The binder covered a largely helical face of the protein GrpE from the Patescibacteria group, where acidic and basic side chains lay among hydrophobic ones beside a short loop. The binder was a nanobody of 117 residues, numbered here sequentially rather than by an antibody scheme.

Target sequence: MDDHQQDEEQPTEDDVRSEAEGGEMTSTVEQNLDYKDSYLRAVADYDNLKKEIVRLRGEYARYAAVEVVREFLPVYDNLKKALEHAPASDGCTKWTEGIGLIADQCGKVLAAAGVQAVDEVGMPFDPTVHEALMREKRDGAVTDTVVKVVEPGYRLHDRVLRPAKVIVAE

Starting nanobody: QVQLVESGGGLVQAGGSLRLSCAASGIDFTLSYMAWYRQDPGKQRALVARIFEFGITQYDDSVKGRFTISRDNAKNTVHLQMNSLKPEDTAVYYCNAYDNDRSEEYWGQGTQVTVSS

The two are predicted to dock like this:
Amino acid sequence: MDDHQQDEEQPTEDDVRSEAEGGEMTSTVEQNLDYKDSYLRAVADYDNLKKEIVRLRGEYARYAAVEVVREFLPVYDNLKKALEHAPASDGCTKWTEGIGLIADQCGKVLAAAGVQAVDEVGMPFDPTVHEALMREKRDGAVTDTVVKVVEPGYRLHDRVLRPAKVIVAE
Amino acid sequence: QVQLVESGGGLVQAGGSLRLSCAASGIDFTLSYMAWYRQDPGKQRALVARIFEFGITQYDDSVKGRFTISRDNAKNTVHLQMNSLKPEDTAVYYCNAYDNDRSEEYWGQGTQVTVSS
Repeated sequence: MDDHQQDEEQPTEDDVRSEAEGGEMTSTVEQNLDYKDSYLRAVADYDNLKKEIVRLRGEYARYAAVEVVREFLPVYDNLKKALEHAPASDGCTKWTEGIGLIADQCGKVLAAAGVQAVDEVGMPFDPTVHEALMREKRDGAVTDTVVKVVEPGYRLHDRVLRPAKVIVAE
Repeated sequence: QVQLVESGGGLVQAGGSLRLSCAASGIDFTLSYMAWYRQDPGKQRALVARIFEFGITQYDDSVKGRFTISRDNAKNTVHLQMNSLKPEDTAVYYCNAYDNDRSEEYWGQGTQVTVSS
């Protein structure tokens, strides 16, 4: 009837061959305290990992569309260029208005996704969001400010998708 | 009650500039399409320029490169900067708003622009 325990040979670094008796009992208590400390540390590490996973998932959600949006920007550029050349004759007025609305809706979708245009003049040149095509003297302009935006840039939250192509005051 | 109030018209010499303004009230300006039309006596109003909710613009061919439409959503105003004016630009200019949600169109009273030779 004994053998519920017959053989505990290797397993637990031995500790629990369980010889009863003061010194061994004291040693078993010290091992249990060591395991408790290790357990509490593991729980803390697990909690920290859980917090980090939640943070990382939020970041992935904010940036999940980066490559799709980046590849869409040339399509949006070409739509806007096509609208600039659209006929404004009487026979095409409603059609041209409809295309303008579609282009505006594309801008709305981009804005709702967090995409912001980099297209202001008068700002200091910033190489993180601007690409200077040339420098040009402008009457009244402060040196190193953007005087013209040749192609708009875009960013998604704080990530630059494409720099704006600008002309900078000399 | 929707009101569109134009200002900035007047008499100017050919080659000169004017800036028209339209103050809007009684509409949700940020959700409205804004435009400028012009009309000669006896003719129908013709689109000059339009600016959509998110900044896409359209221009009549005769004014491209000379006129610029813009909007200031903080002040509920739309502007038409008119440069290199020609005598054929002489007309009454009307502010127009289109409320996309209600499918309703609103007009201002108009402002006269006269360009002399």

Every structure and outcome here was predicted from modeled complexes, and none was measured. Each design was made from, and compared with, the best so far, called the incumbent. All replacements were in the nanobody, and the partners named for its residues belong to the target.

The first design carried Ile56Thr in CDR2, where isoleucine had rested against Lys80, Ala103 and Asp104 and formed a backbone hydrogen bond to Asp104. The calculation favored it, and it became the incumbent. Threonine kept that bond and added others to the side chain and backbone of Asp104, while the nanobody's Tyr33 gained contact with Glu97. A small hydroxyl donor probably suited the carboxylate better than a hydrocarbon did.

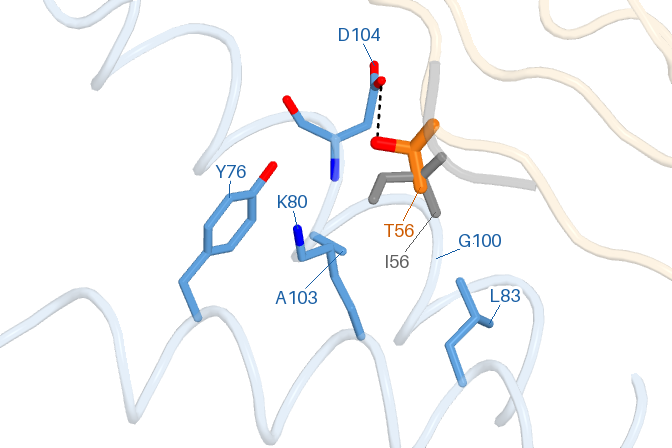
Ile56Thr near the target's Lys80, Ala103 and Asp104, with the old side chain gray, the new one orange and target residues blue. Here and below, any dashes link polar atoms that lie close in one sampled model; the description keeps to bonds found in a majority of the models.

Thr56Lys put a long cation in place of the threonine bonded to Asp104. It scored far below the incumbent, and the model could not place it reliably. Opposite charge was evidently not enough; lysine may have been too long to reproduce the hydroxyl's close bonds.

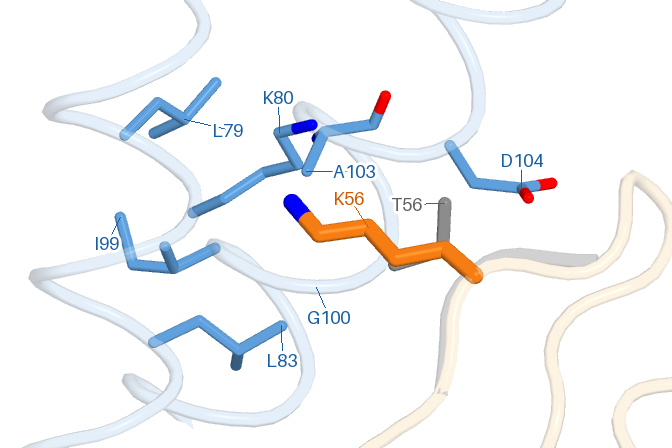
Thr56Lys near the target's Lys80, Leu83 and Asp104.

In Tyr33Pro + Phe54Leu, the CDR1 tyrosine had touched Glu97 and Leu101, while the CDR2 phenylalanine had lain against Asp104 and Lys108, its backbone bonded to Asp104. The pair came out far behind in the prediction, with no dependable pose. Two aromatic surfaces had gone together, so their effects could not be separated.

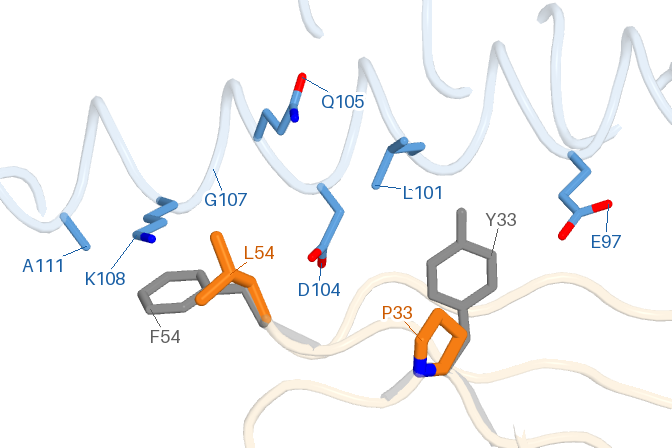
Tyr33Pro + Phe54Leu with the target's Glu97, Leu101, Asp104 and Lys108.

Tyr33Phe + Gly55Phe + Thr56Arg altered the tyrosine over Glu97 and Leu101 and two neighbors hydrogen-bonded to Asp104. The calculation strongly disfavored it and left its placement uncertain. Two bulky additions may have crowded the loop around the aspartate.

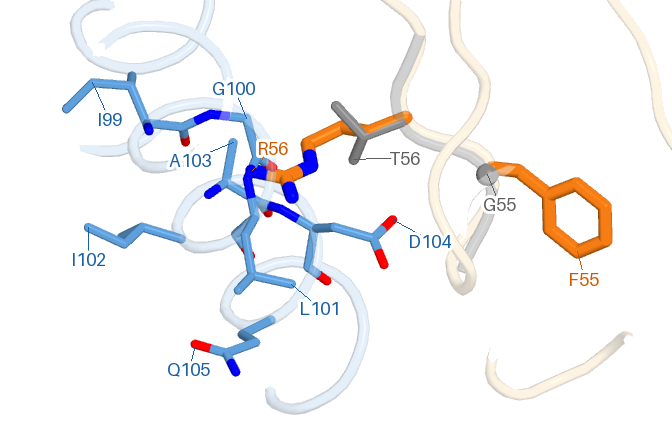
Gly55Phe and Thr56Arg near the target's Gly100, Ala103 and Asp104.

Arg50His + Phe54Asp exchanged a CDR2 arginine that touched Glu97 and the ring over Asp104 and Lys108. This design was far inferior by the score and found no settled orientation. Shortening the arginine and bringing a carboxylate near Asp104 were both plausible costs.

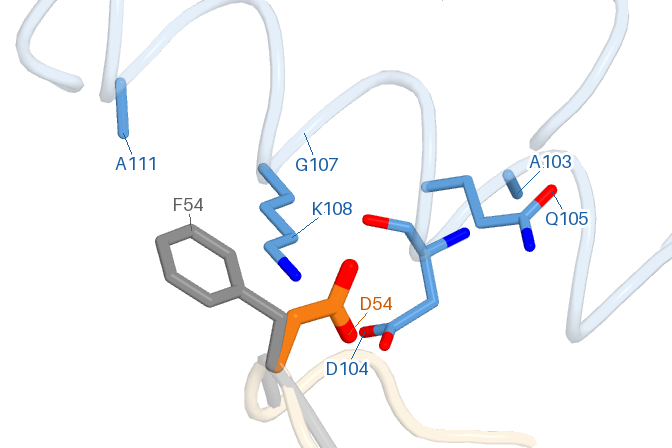
Phe54Asp near the target's Asp104 and Lys108.

Tyr33Trp enlarged the ring that met Glu97 and Leu101. The prediction put it far behind, without a trustworthy pose. The indole may have fitted the available space poorly, though no contacts were available to confirm this.

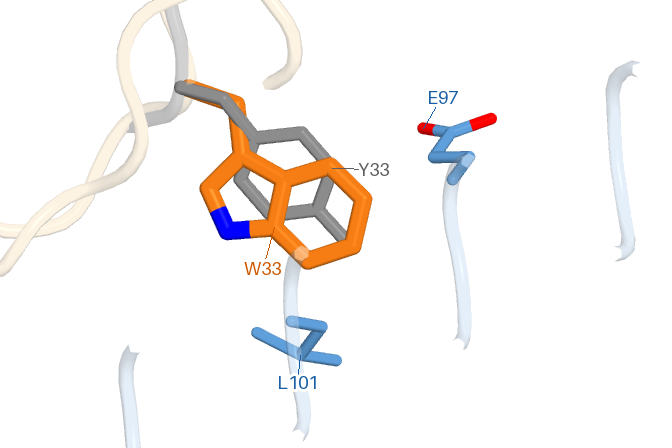
Tyr33Trp with the target's Glu97 and Leu101.

Tyr33Arg + Phe54Asn + Thr56Ile replaced the rings facing Glu97, Leu101, Asp104 and Lys108 and withdrew the hydroxyl bonded to Asp104. It scored far lower, and no convincing complex emerged. Isoleucine had already been inferior at position 56, and lost aromatic packing probably added to the cost.

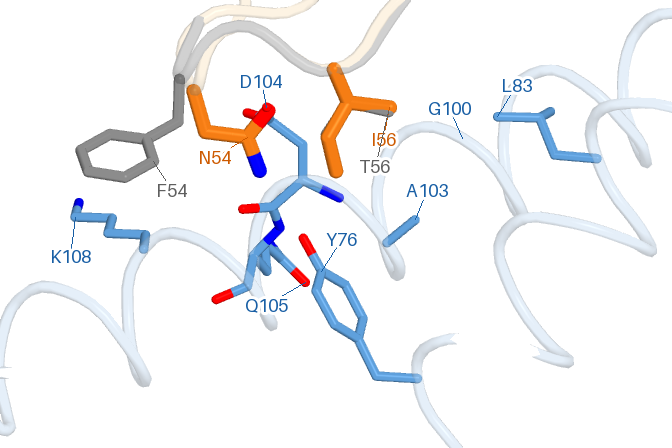
Phe54Asn and Thr56Ile near the target's Ala103, Asp104 and Lys108.

Phe52Trp + Glu105Arg changed a CDR2 ring lying across Glu97, Gly100, Leu101 and Asp104, and a CDR3 glutamate with no lasting partner. The design came out ahead in the prediction, and both replacements were carried forward. Tryptophan kept those contacts, reached Leu83 and hydrogen-bonded to the backbone of Glu97, while Arg105 formed a salt bridge with that glutamate. The nanobody's Tyr33 gained a hydrogen bond to Glu97, and its Arg50 and Lys64 gained salt bridges to Glu97 and Glu84, respectively. The target's Gly100, lacking a side chain, probably left room for the indole, and the charge reversal suited an acidic neighbor, but neither replacement was tested alone.

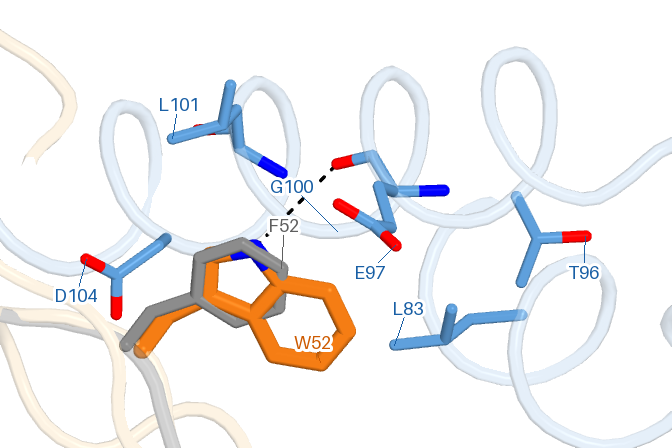
Phe52Trp with the target's Leu83, Glu97, Gly100 and Leu101.

Phe54Asp + Thr56Lys + Arg105Lys altered two residues holding Asp104 and the arginine paired with Glu97. It was heavily disfavored by the calculation, its pose unresolved. Lys56 had already been costly alone, so little could be learned about Lys105.

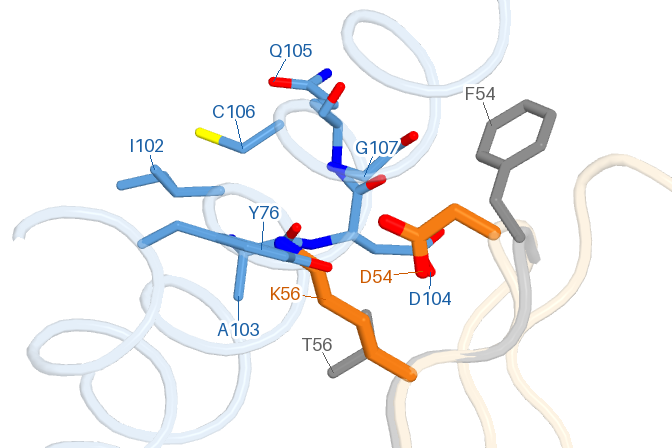
Phe54Asp and Thr56Lys near the target's Ala103, Asp104 and Gly107.

Phe54Leu by itself substituted a branched side chain for the ring against Asp104 and Lys108. It scored far below the incumbent and could not be positioned with confidence. In this setting, leucine apparently could not stand in for the ring's broad surface.

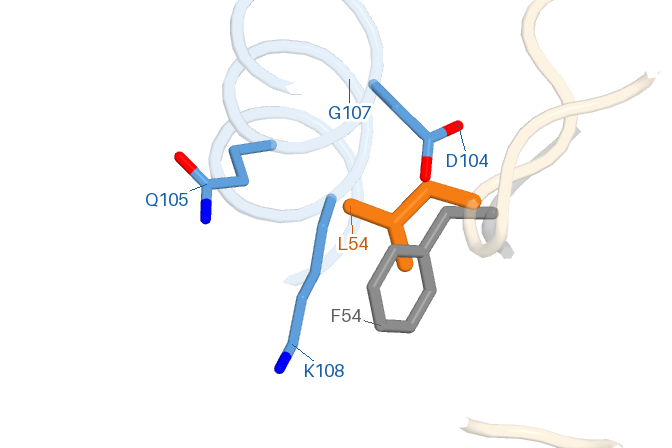
Phe54Leu near the target's Asp104, Gly107 and Lys108.

Arg50Tyr + Gly55Arg + Asn100Arg replaced an arginine paired with Glu97, the glycine bonded to Asp104, and a CDR3 asparagine that grazed Leu101. The result was greatly inferior by the score, with no reliable binding geometry. Loss of the salt bridge or bulk at position 55 could have been responsible.

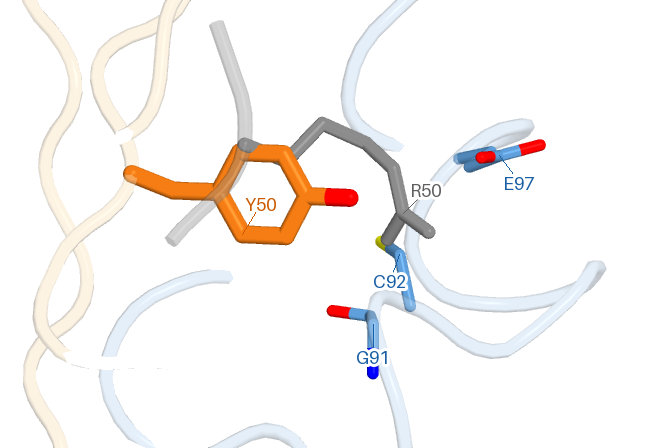
Arg50Tyr near the target's Gly91, Cys92 and Glu97.

Trp52Lys + Glu53His + Phe54Ser rewrote three consecutive residues: the indole spanning Leu83 to Asp104, a glutamate whose backbone bonded to Asp104 despite their like charges, and the ring reaching Lys108. The design fell far behind in the prediction and had no clear pose. Any relief of repulsion was probably outweighed by the loss of two aromatic side chains.

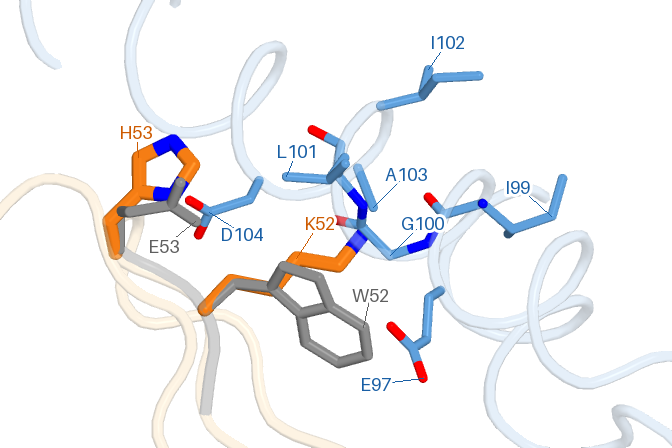
Trp52Lys and Glu53His near the target's Glu97, Gly100, Leu101 and Asp104.

Phe54Ile + Gly55Ala + Asn100Glu changed two residues whose backbones bonded to Asp104, and the asparagine at the edge of Leu101. It scored about level with the incumbent, which was retained. The nanobody shifted, so that Ile54 met Lys80, Ala103 and Asp104, Ala55 lacked a steady partner, and Glu100 paired with Lys108 while lying near the like-charged Asp104. Thr56 and Gln58 gained contacts around Leu83, but Thr56 lost hydrogen bonds to Asp104 and Arg50 lost its salt bridge. Gains and losses seemed to cancel.

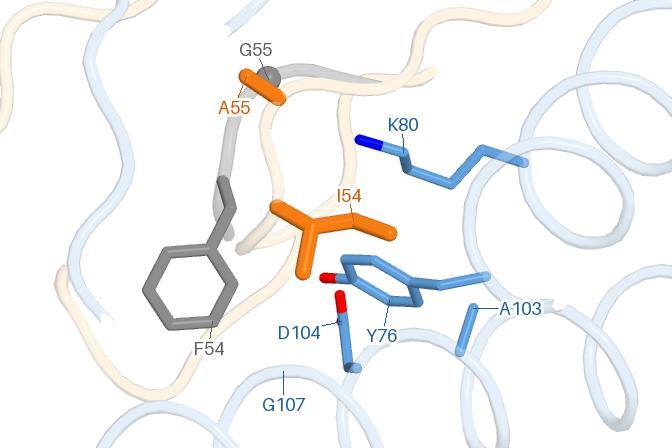
Phe54Ile and Gly55Ala near the target's Lys80, Ala103 and Asp104.

In Tyr33Leu + Phe54Leu + Gln58Asn, the tyrosine had hydrogen-bonded to Glu97, the phenylalanine had covered Asp104 and Lys108, and the CDR2 glutamine had touched Leu83. The calculation favored this design, which became the incumbent. In a shifted pose, Leu33 lay against Glu97, Leu54 met Asp104 and Gly107, and Asn58 bonded to the backbones of Leu83 and Ala86. The framework's Leu47 reached Ala88, and Arg50 traded its salt bridge for a backbone bond to Thr93 and contact with Thr96. Trp52 and Gly55 lost their contacts with Asp104. Since Phe54Leu alone had been strongly disfavored, its companions probably permitted a seating that accommodated leucine.

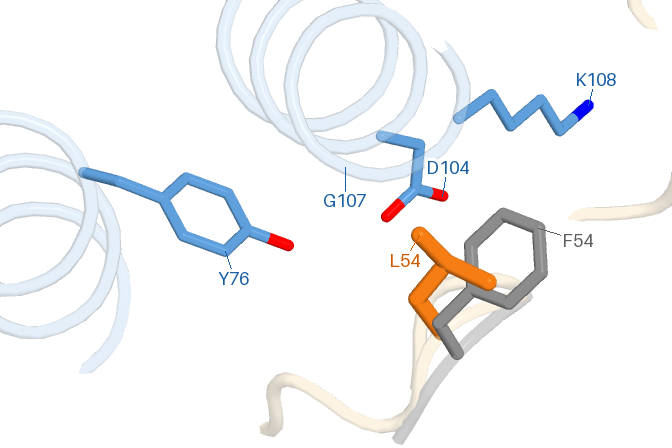
Phe54Leu near the target's Asp104, Gly107 and Lys108.

Tyr59Val + Asn100Glu + Asp101Glu involved a CDR2 tyrosine that brushed Ala88, the asparagine now against Leu101, and a CDR3 aspartate without a regular partner. The prediction was essentially unchanged, and the incumbent stayed. The new side chains behaved much like the old, suggesting tolerant positions, and added contacts from the nanobody's Asp60 to Ala88 and Lys64 to Glu84 brought no evident advantage.

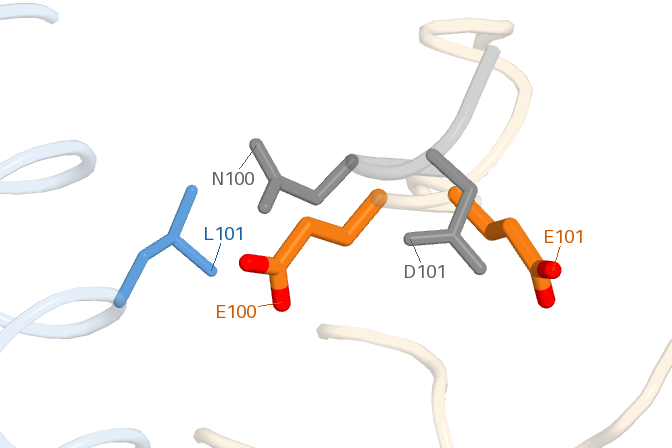
Asn100Glu and Asp101Glu with the target's Leu101.

The best design overall was Tyr33Leu + Phe52Trp + Phe54Leu + Ile56Thr + Gln58Asn + Glu105Arg. It scored far above the starting nanobody, although its predicted interface carried only moderate confidence.

Final nanobody: QVQLVESGGGLVQAGGSLRLSCAASGIDFTLSLMAWYRQDPGKQRALVARIWELGTTNYDDSVKGRFTISRDNAKNTVHLQMNSLKPEDTAVYYCNAYDNDRSERYWGQGTQVTVSS

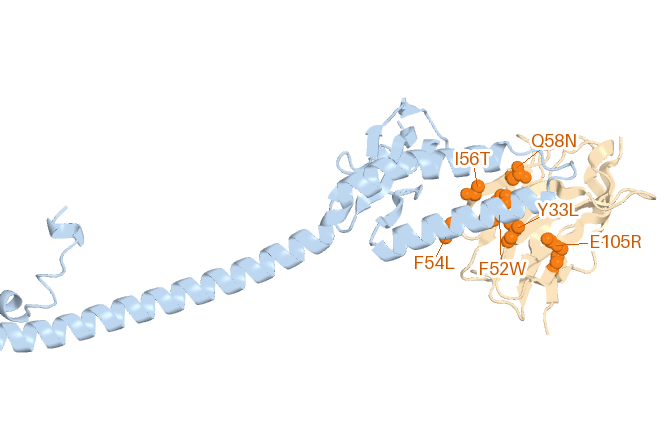
The final complex, with the target pale blue, the nanobody pale orange and side chains differing from the start as orange spheres.

On this target, the predictions favored an interface centered on CDR2. They favored a broad aromatic residue at nanobody position 52, spanning the target's Leu83, Gly100 and Leu101, together with an arginine at 105 to pair with Glu97. Short polar side chains suited positions 56 and 58: threonine first bonded to Asp104 and finally rested on Lys80 and Leu83, while asparagine engaged exposed backbone. Arg50 anchored near Thr93, and Glu53 bonded to Asp104 through its backbone while pairing with Lys108. Position 54 did best with a hydrophobic side chain, but leucine there was favored only alongside Leu33 and Asn58.

The predictions argued against lysine at 56 and tryptophan at 33. Polar residues at 54, bulky ones at 55 and replacements of Arg50 were also disfavored, though only in combinations that left their individual costs uncertain.